# Reshaping a nanobody against a NOMO1-like protein

The starting design was a 125-residue nanobody that sat against the C-terminal stretch of its target, BOS complex subunit NOMO1-like from the gibbon Hylobates moloch. The target sequence may represent just one domain.

Target sequence: MGFSVIGRVLNGPEGDGVPEAVVTLNNQIKVKTKADGSFRLENITTGTYTIHAQKEHLYFETVTIKIAPNTPQLADIIATG

Starting nanobody: QVQLVESGGGSVQAGGSLRLSCAASGYTLSSYPVGWFRQAPGKEREGVAALYSSYGATYYADSVKGRFTVSLDNAKNTVYLQMNSLKPEDTALYYCAASRTRGFPGSRAKYYDYWGQGTQVTVSA

The predicted pose of the binder on its target:
Amino acid sequence: MGFSVIGRVLNGPEGDGVPEAVVTLNNQIKVKTKADGSFRLENITTGTYTIHAQKEHLYFETVTIKIAPNTPQLADIIATG
Amino acid sequence: QVQLVESGGGSVQAGGSLRLSCAASGYTLSSYPVGWFRQAPGKEREGVAALYSSYGATYYADSVKGRFTVSLDNAKNTVYLQMNSLKPEDTALYYCAASRTRGFPGSRAKYYDYWGQGTQVTVSA
């Protein structure tokens, strides 16, 4: 049994959302961002995960996140340039 | 106003361990991103580790994964960098930095707003 988690992919900490970015969790679960850069992951269980985004011409670092039922929103994923 | 004060640097032989501390005032480290950076002579500053405690997010540079651990003591408003299995290549001036960004800036120094003075780590072969 899992829960939903939301997040955003931004082109900088004050930047616009990145549309059509592929967000990958644990190198397995993939979703695409909407026009505003938002995304939603379904059926996520409590645990520690790696997450990164991919978009042509943008670079993103892979980070480690802890997900629990009381953490329904992730820190924004920010492109390095 | 915000102050970050690093401590815990020193000299150690390769294979040894050190624990750096960064005490903050005027800034709640558990609510905002904090990162550790380093700069060796003749090299660019690089992000080593970062923590966004309220979101449970961490970043480590590939060169330190499995050896360095970033952590936070909420009661002391202090972030730590535990450095194990140290190598001569880890020799550098280490900086603590904090960010007001809502997102996780990771290794990107330009997104960090407040910086400490640095603490020297020297690892001899």

Every structure and outcome here came from computer prediction, and none was measured at the bench. Residues are numbered sequentially along each chain, without an antibody numbering scheme.

Two binder loops made the interface. In CDR2, Gly56 and Thr58 formed backbone hydrogen bonds with target strand residues Lys66 and Thr64, while Tyr52 and Tyr55 rested against target Ala75. CDR3 reached across target Pro13, Glu61, Val63 and the loop from Asp76 to Thr80.

## Y59A and T101Q

The first mutant, Y59A with T101Q, was a step backward in predicted binding. In the binder, Tyr59 had leaned on target Glu61, and Thr101 on target Pro13. Alanine removed a ring and glutamine added a longer polar chain, but the mutant could not be placed reliably, so the cause stayed unclear.

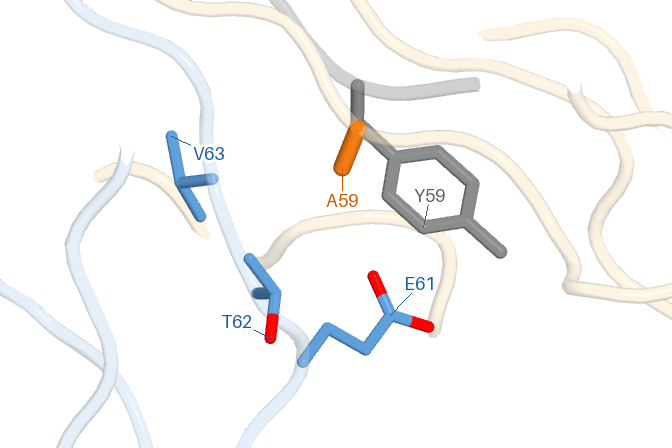
Y59A near target Glu61, Thr62 and Val63, with the old side chain gray, the new one orange and target residues blue. The close-ups each come from a single predicted structure, whose polar contacts are dashed; the text counts only contacts that most of the models share.

## T58W and F104L

In the model, T58W with F104L appeared to make the nanobody a better binder. Trp58 in CDR2 kept threonine's backbone bond to target Thr64 and spread its ring over target Thr48, Thr64 and Lys66. Leu104 in CDR3 still touched target Val63, while the backbone bond to target Asp76 passed from binder position 104 to Arg102.

A broad ring covering a strand's exposed face is a plausible gain, though neither replacement was tested alone. Both were carried forward.

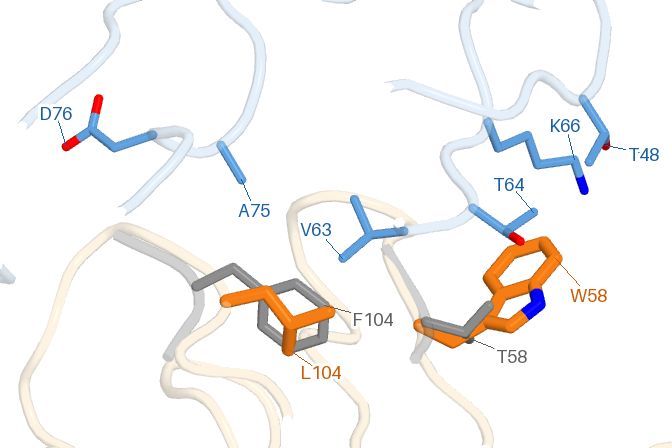
T58W and F104L with target Thr48, Val63, Thr64, Lys66, Ala75 and Asp76.

## R108H and Y111F

With R108H and Y111F, the nanobody was predicted to bind about as well as the best design so far. Arg108 had hydrogen-bonded to the backbone of target Thr80, and histidine bonded to both Thr80 and target Glu61. Phe111 stayed against target Ile78 but lost tyrosine's contact with target Pro13 and its bond to the target Ala79 backbone. Gains and losses may have cancelled, and the pair was not kept.

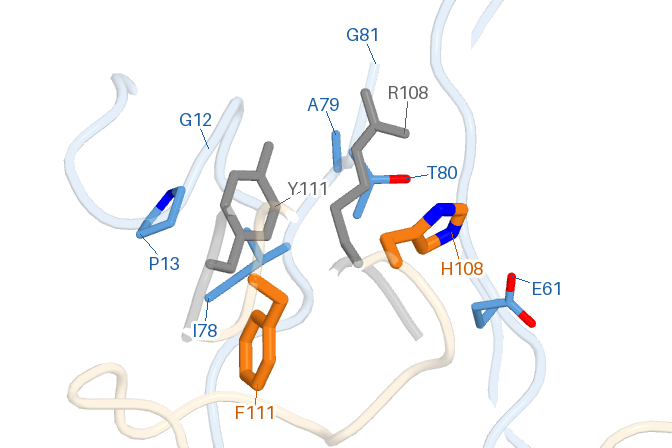
R108H and Y111F among target Gly12, Pro13, Glu61 and Ile78 through Gly81.

## Y59N and R102E

The predicted verdict on Y59N with R102E was much weaker binding. Arg102 had sat near the like-charged target Arg8, so glutamate might seem a natural fit, but it also put an acid where the backbone bonded to target Asp76. Asparagine removed the ring beside target Glu61. No dependable pose emerged to separate these effects.

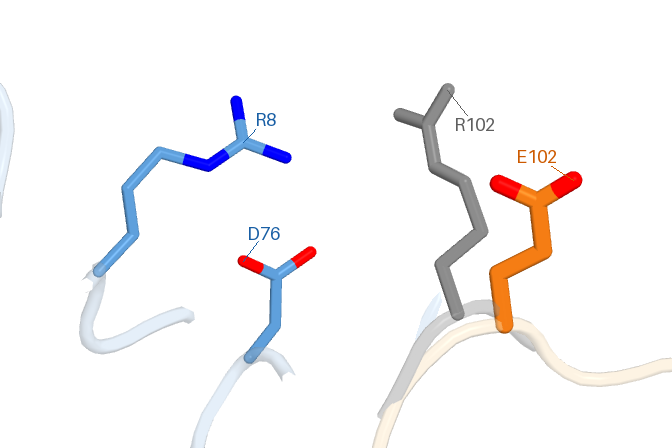
R102E with target Arg8 and Asp76.

## S107R

For predicted binding, S107R fell short of the best design so far. Ser107 in CDR3 had hydrogen-bonded to target Glu61 through both backbone and side chain. Arginine traded those bonds for a salt bridge, and binder Tyr111 lost its hold on target Ile78 and Ala79. Serine's close fit apparently mattered more than complementary charge.

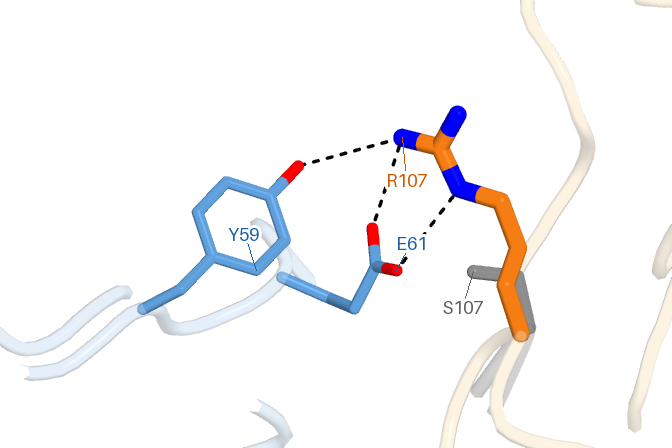
S107R beside target Tyr59 and Glu61.

## G56D and G106H

G56D with G106H appeared to strengthen binding in the model. Asp56 preserved glycine's backbone bond to target Lys66 and added a side chain against that lysine, a sensible place for an acid. Gly106 had only grazed target Glu61, whereas histidine settled against it and target Thr80. Binder Leu104 and Pro105 also gained contacts, with target Ala75 and Val63 respectively.

Filling space beside two glycines may have helped, though their shares were not separable. This mutant became the best design so far.

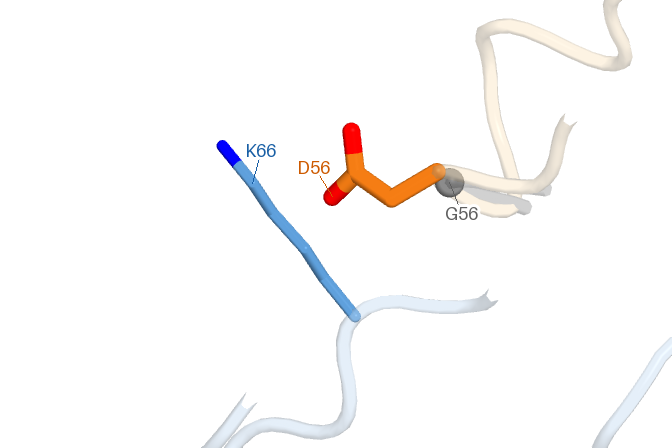
G56D beside target Lys66.

## R102W

With R102W, the nanobody was expected to bind less tightly. Arg102 had by now only brushed target Asp76, and tryptophan covered the target loop from Gln73 to Asp76. However, binder Tyr55 lost target Leu74, and binder Arg108 lost its bond to target Thr80. The big ring seemed to gain contact at the expense of other residues.

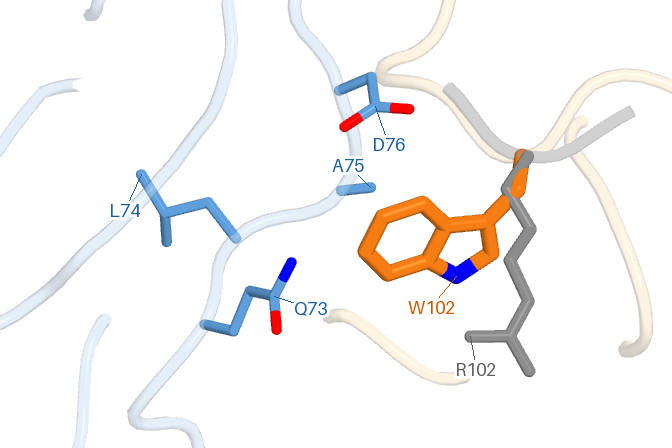
R102W against target Gln73, Leu74, Ala75 and Asp76.

## S107Y

The modelled result for S107Y was a steep drop in binding. The mutant had no trustworthy pose, so its contacts were unknown. Tyrosine retains a hydroxyl but carries it far from the backbone, probably too far to reproduce serine's bonds to target Glu61.

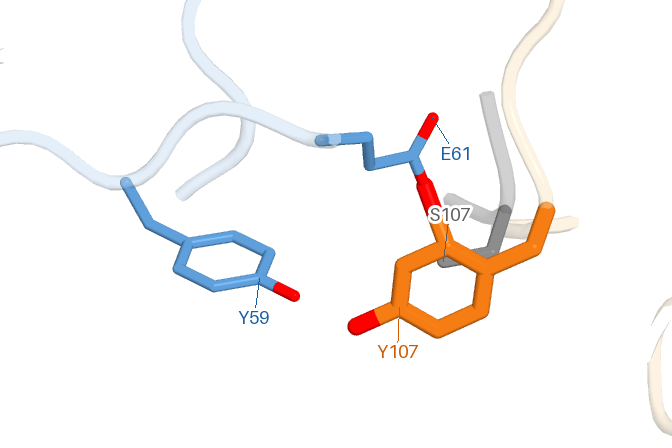
S107Y near target Tyr59 and Glu61.

## G103S

In predicted binding, G103S improved on the best design so far. Gly103 in CDR3 had made only glancing contact with target Ala75, Asp76 and Ile78, while serine nestled against Ile78. Binder His106 reached that isoleucine too, and binder Tyr55 gained target Thr71. The small side chain may have filled a gap and steadied the loop, and it was carried forward.

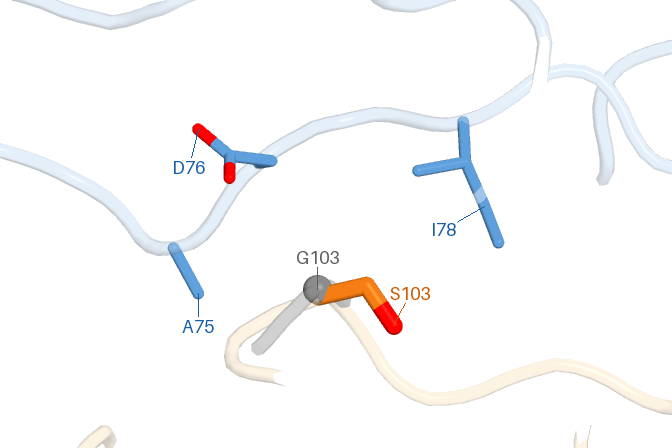
G103S with target Ala75, Asp76 and Ile78.

## W58I and P105I

The model suggested that W58I with P105I left a far poorer binder. Ile58 kept the backbone bond to target Thr64 but lost tryptophan's coverage of the strand. Ile105 scarcely reached target Val63, where proline had fitted, and binder Leu104 lost that valine too. Hydrophobicity alone apparently could not stand in for the shape of one or both rings.

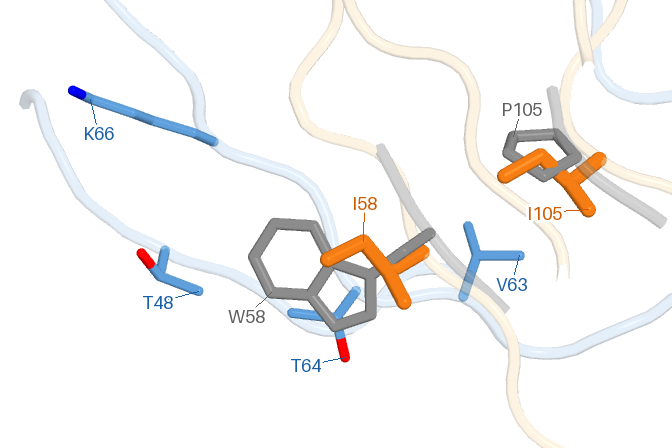
W58I and P105I with target Thr48, Val63, Thr64 and Lys66.

## H106W and R108S

With H106W and R108S, binding was predicted to be much weaker. His106 had touched target Ile78 and Thr80, and Arg108 had bonded to the Thr80 backbone. Enlarging one and shortening the other may have spoiled this corner, but the model found no convincing arrangement to inspect.

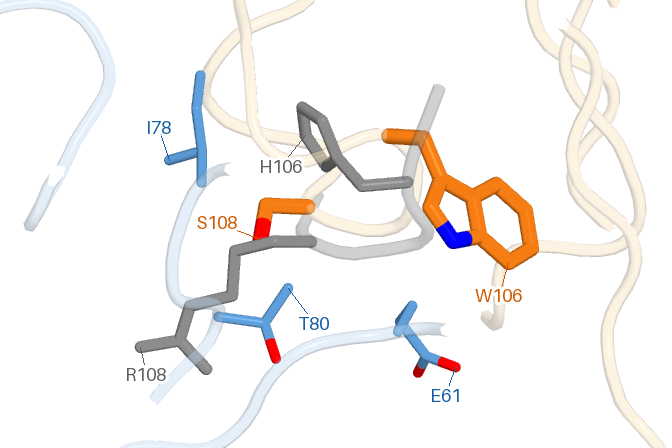
H106W and R108S near target Glu61, Ile78 and Thr80.

## Y52W and Y111L

The computed verdict on Y52W with Y111L was sharply worsened binding. Trp52 touched target Ala75 just as tyrosine had. Leu111 kept target Pro13 and Ile78 but no longer reached Gly12. Elsewhere, hydrogen bonds appeared while packing against target Val63, Thr71 and Ile78 thinned. These mixed changes did not readily explain so large a loss.

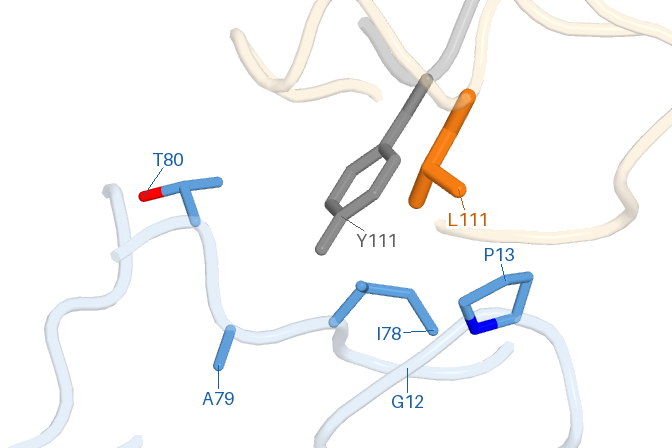
Y111L with target Gly12, Pro13, Ile78, Ala79 and Thr80.

## T101I and S107R

For modelled binding, T101I with S107R was a long step back from the best design so far. Ile101 simply retained threonine's contact with target Pro13. Arg107 again exchanged serine's hydrogen bonds for a salt bridge to target Glu61, and binder Arg102 lost its backbone bond to target Asp76. Arginine's earlier showing made it a suspect, without clearing isoleucine.

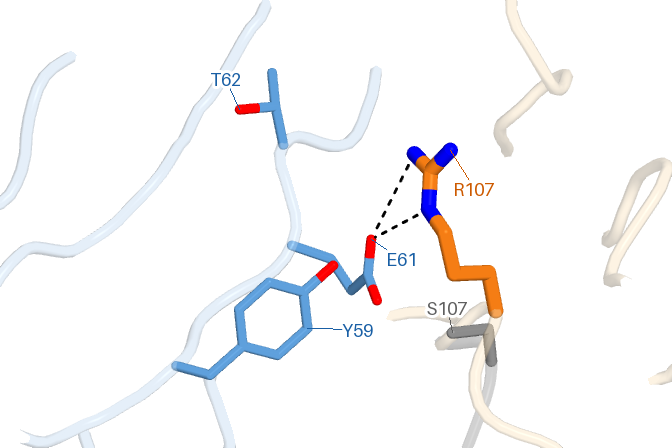
S107R with target Tyr59, Glu61 and Thr62.

## Y55L and L104I

In the model, Y55L with L104I appeared to weaken binding greatly, and the pose shifted. Leu55 kept target Ala75 but lost tyrosine's reach to target Thr71 and Leu74. Leu104 had sat among target Val63, Ala75 and Ile77, with a backbone bond to Asp76, whereas isoleucine ended up against target Pro13. Branching closer to the backbone may fit poorly here, although the lost tyrosine could also have caused the move.

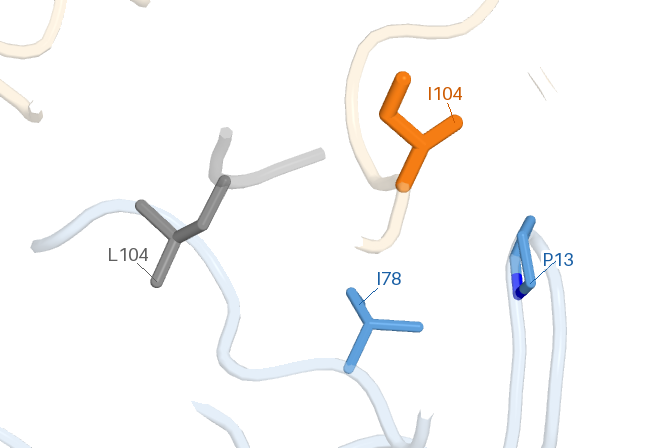
L104I with target Pro13 and Ile78, showing the old binder laid onto the new pose.

## Y55H and Y111G

With Y55H and Y111G, the nanobody was expected to bind far less tightly. His55 only skimmed the target, giving up tyrosine's close fit against target Thr71, Leu74 and Ala75. Gly111 had no side chain to cover target Gly12, Pro13 and Ile78. Shrinking both residues probably cost too much buried surface.

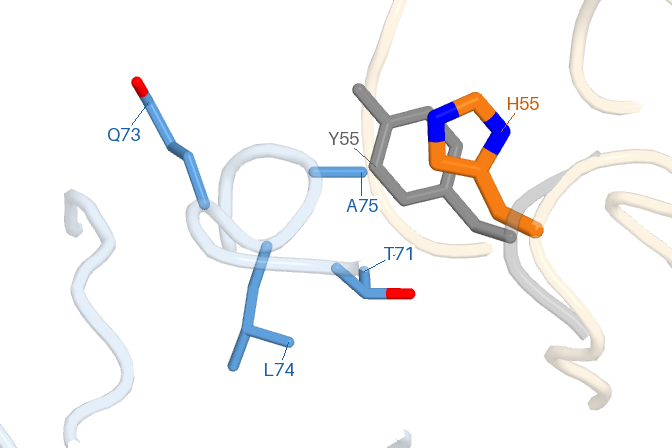
Y55H with target Thr71, Gln73, Leu74 and Ala75.

## S107K

The prediction for S107K was a large loss of binding. Lysine lay against target Glu61 with neither serine's hydrogen bonds nor a salt bridge, and binder Tyr59 lost contact with that glutamate. As with arginine and tyrosine, the position seemed to have little tolerance for a large side chain.

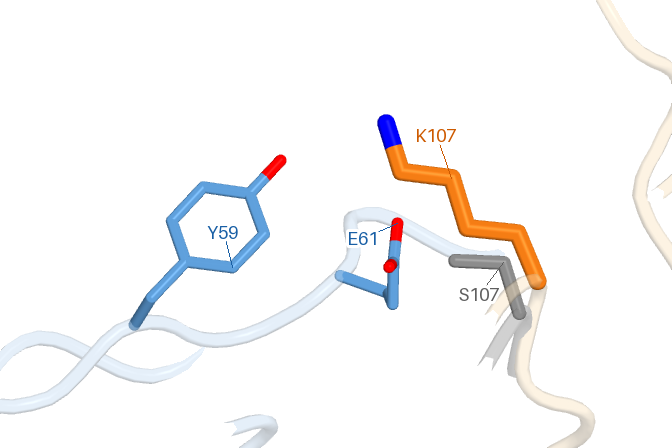
S107K beside target Tyr59 and Glu61.

## Y55H and L104F

In predicted binding, Y55H with L104F fell below the best design so far. Phe104 kept leucine's contacts and extended to target Ile51, Ile65 and Leu74, a hydrophobic set well suited to its ring. His55 held only target Ala75, losing Thr71 and Leu74. The missing tyrosine may have outweighed the extra packing, but the pair could not settle that.

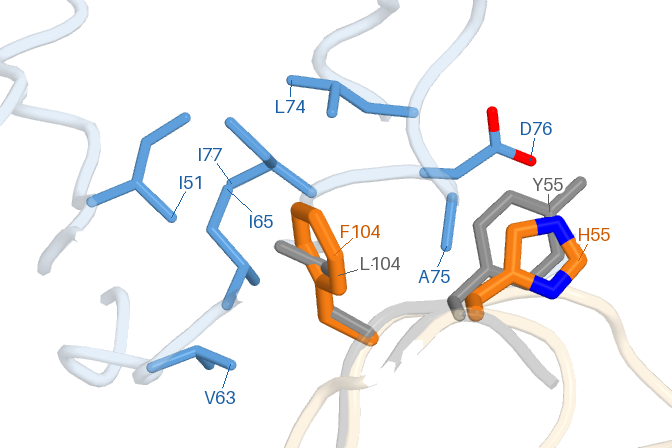
Y55H and L104F with target Ile51, Val63, Ile65 and Leu74 through Ile77.

## What this target wants

The best design overall carried G56D, T58W, G103S, F104L and G106H. It was predicted to bind far better than the start, with a confidently modelled interface.

Final nanobody: QVQLVESGGGSVQAGGSLRLSCAASGYTLSSYPVGWFRQAPGKEREGVAALYSSYDAWYYADSVKGRFTVSLDNAKNTVYLQMNSLKPEDTALYYCAASRTRSLPHSRAKYYDYWGQGTQVTVSA

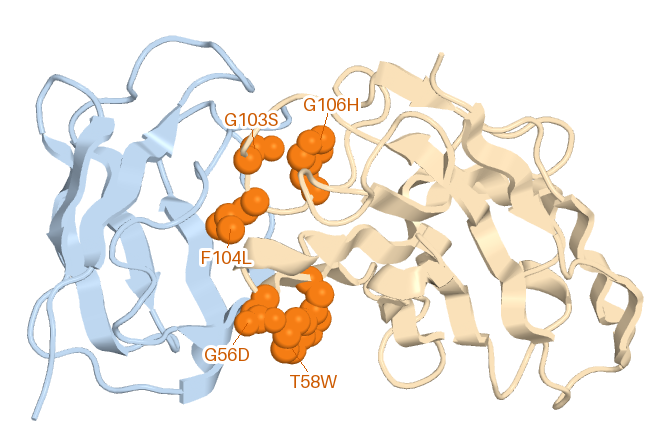
The final complex, with the target pale blue, the binder pale orange and side chains that differ from the start as orange spheres.

In CDR2, the predictions favored backbone pairing with the target's Thr64 to Lys66 strand, with Asp56 beside the lysine and a broad ring at binder position 58. They also favored keeping Tyr55 over the target loop around Leu74 and Tyr59 beside target Glu61, although both were only changed in pairs.

In CDR3, they favored a small side chain at 103 against target Ile78, a hydrophobic one at 104 against target Val63, and His106 near target Thr80. An aromatic ring at 111 seemed preferable over target Pro13 and Ile78. The clearest preference was for serine at 107, hydrogen-bonded to target Glu61.

The models argued against large residues at 107, even positively charged ones, against tryptophan at 102, and against combinations that stripped rings from the interface. Added contact seemed most useful when it filled a gap and left the surrounding fit largely intact.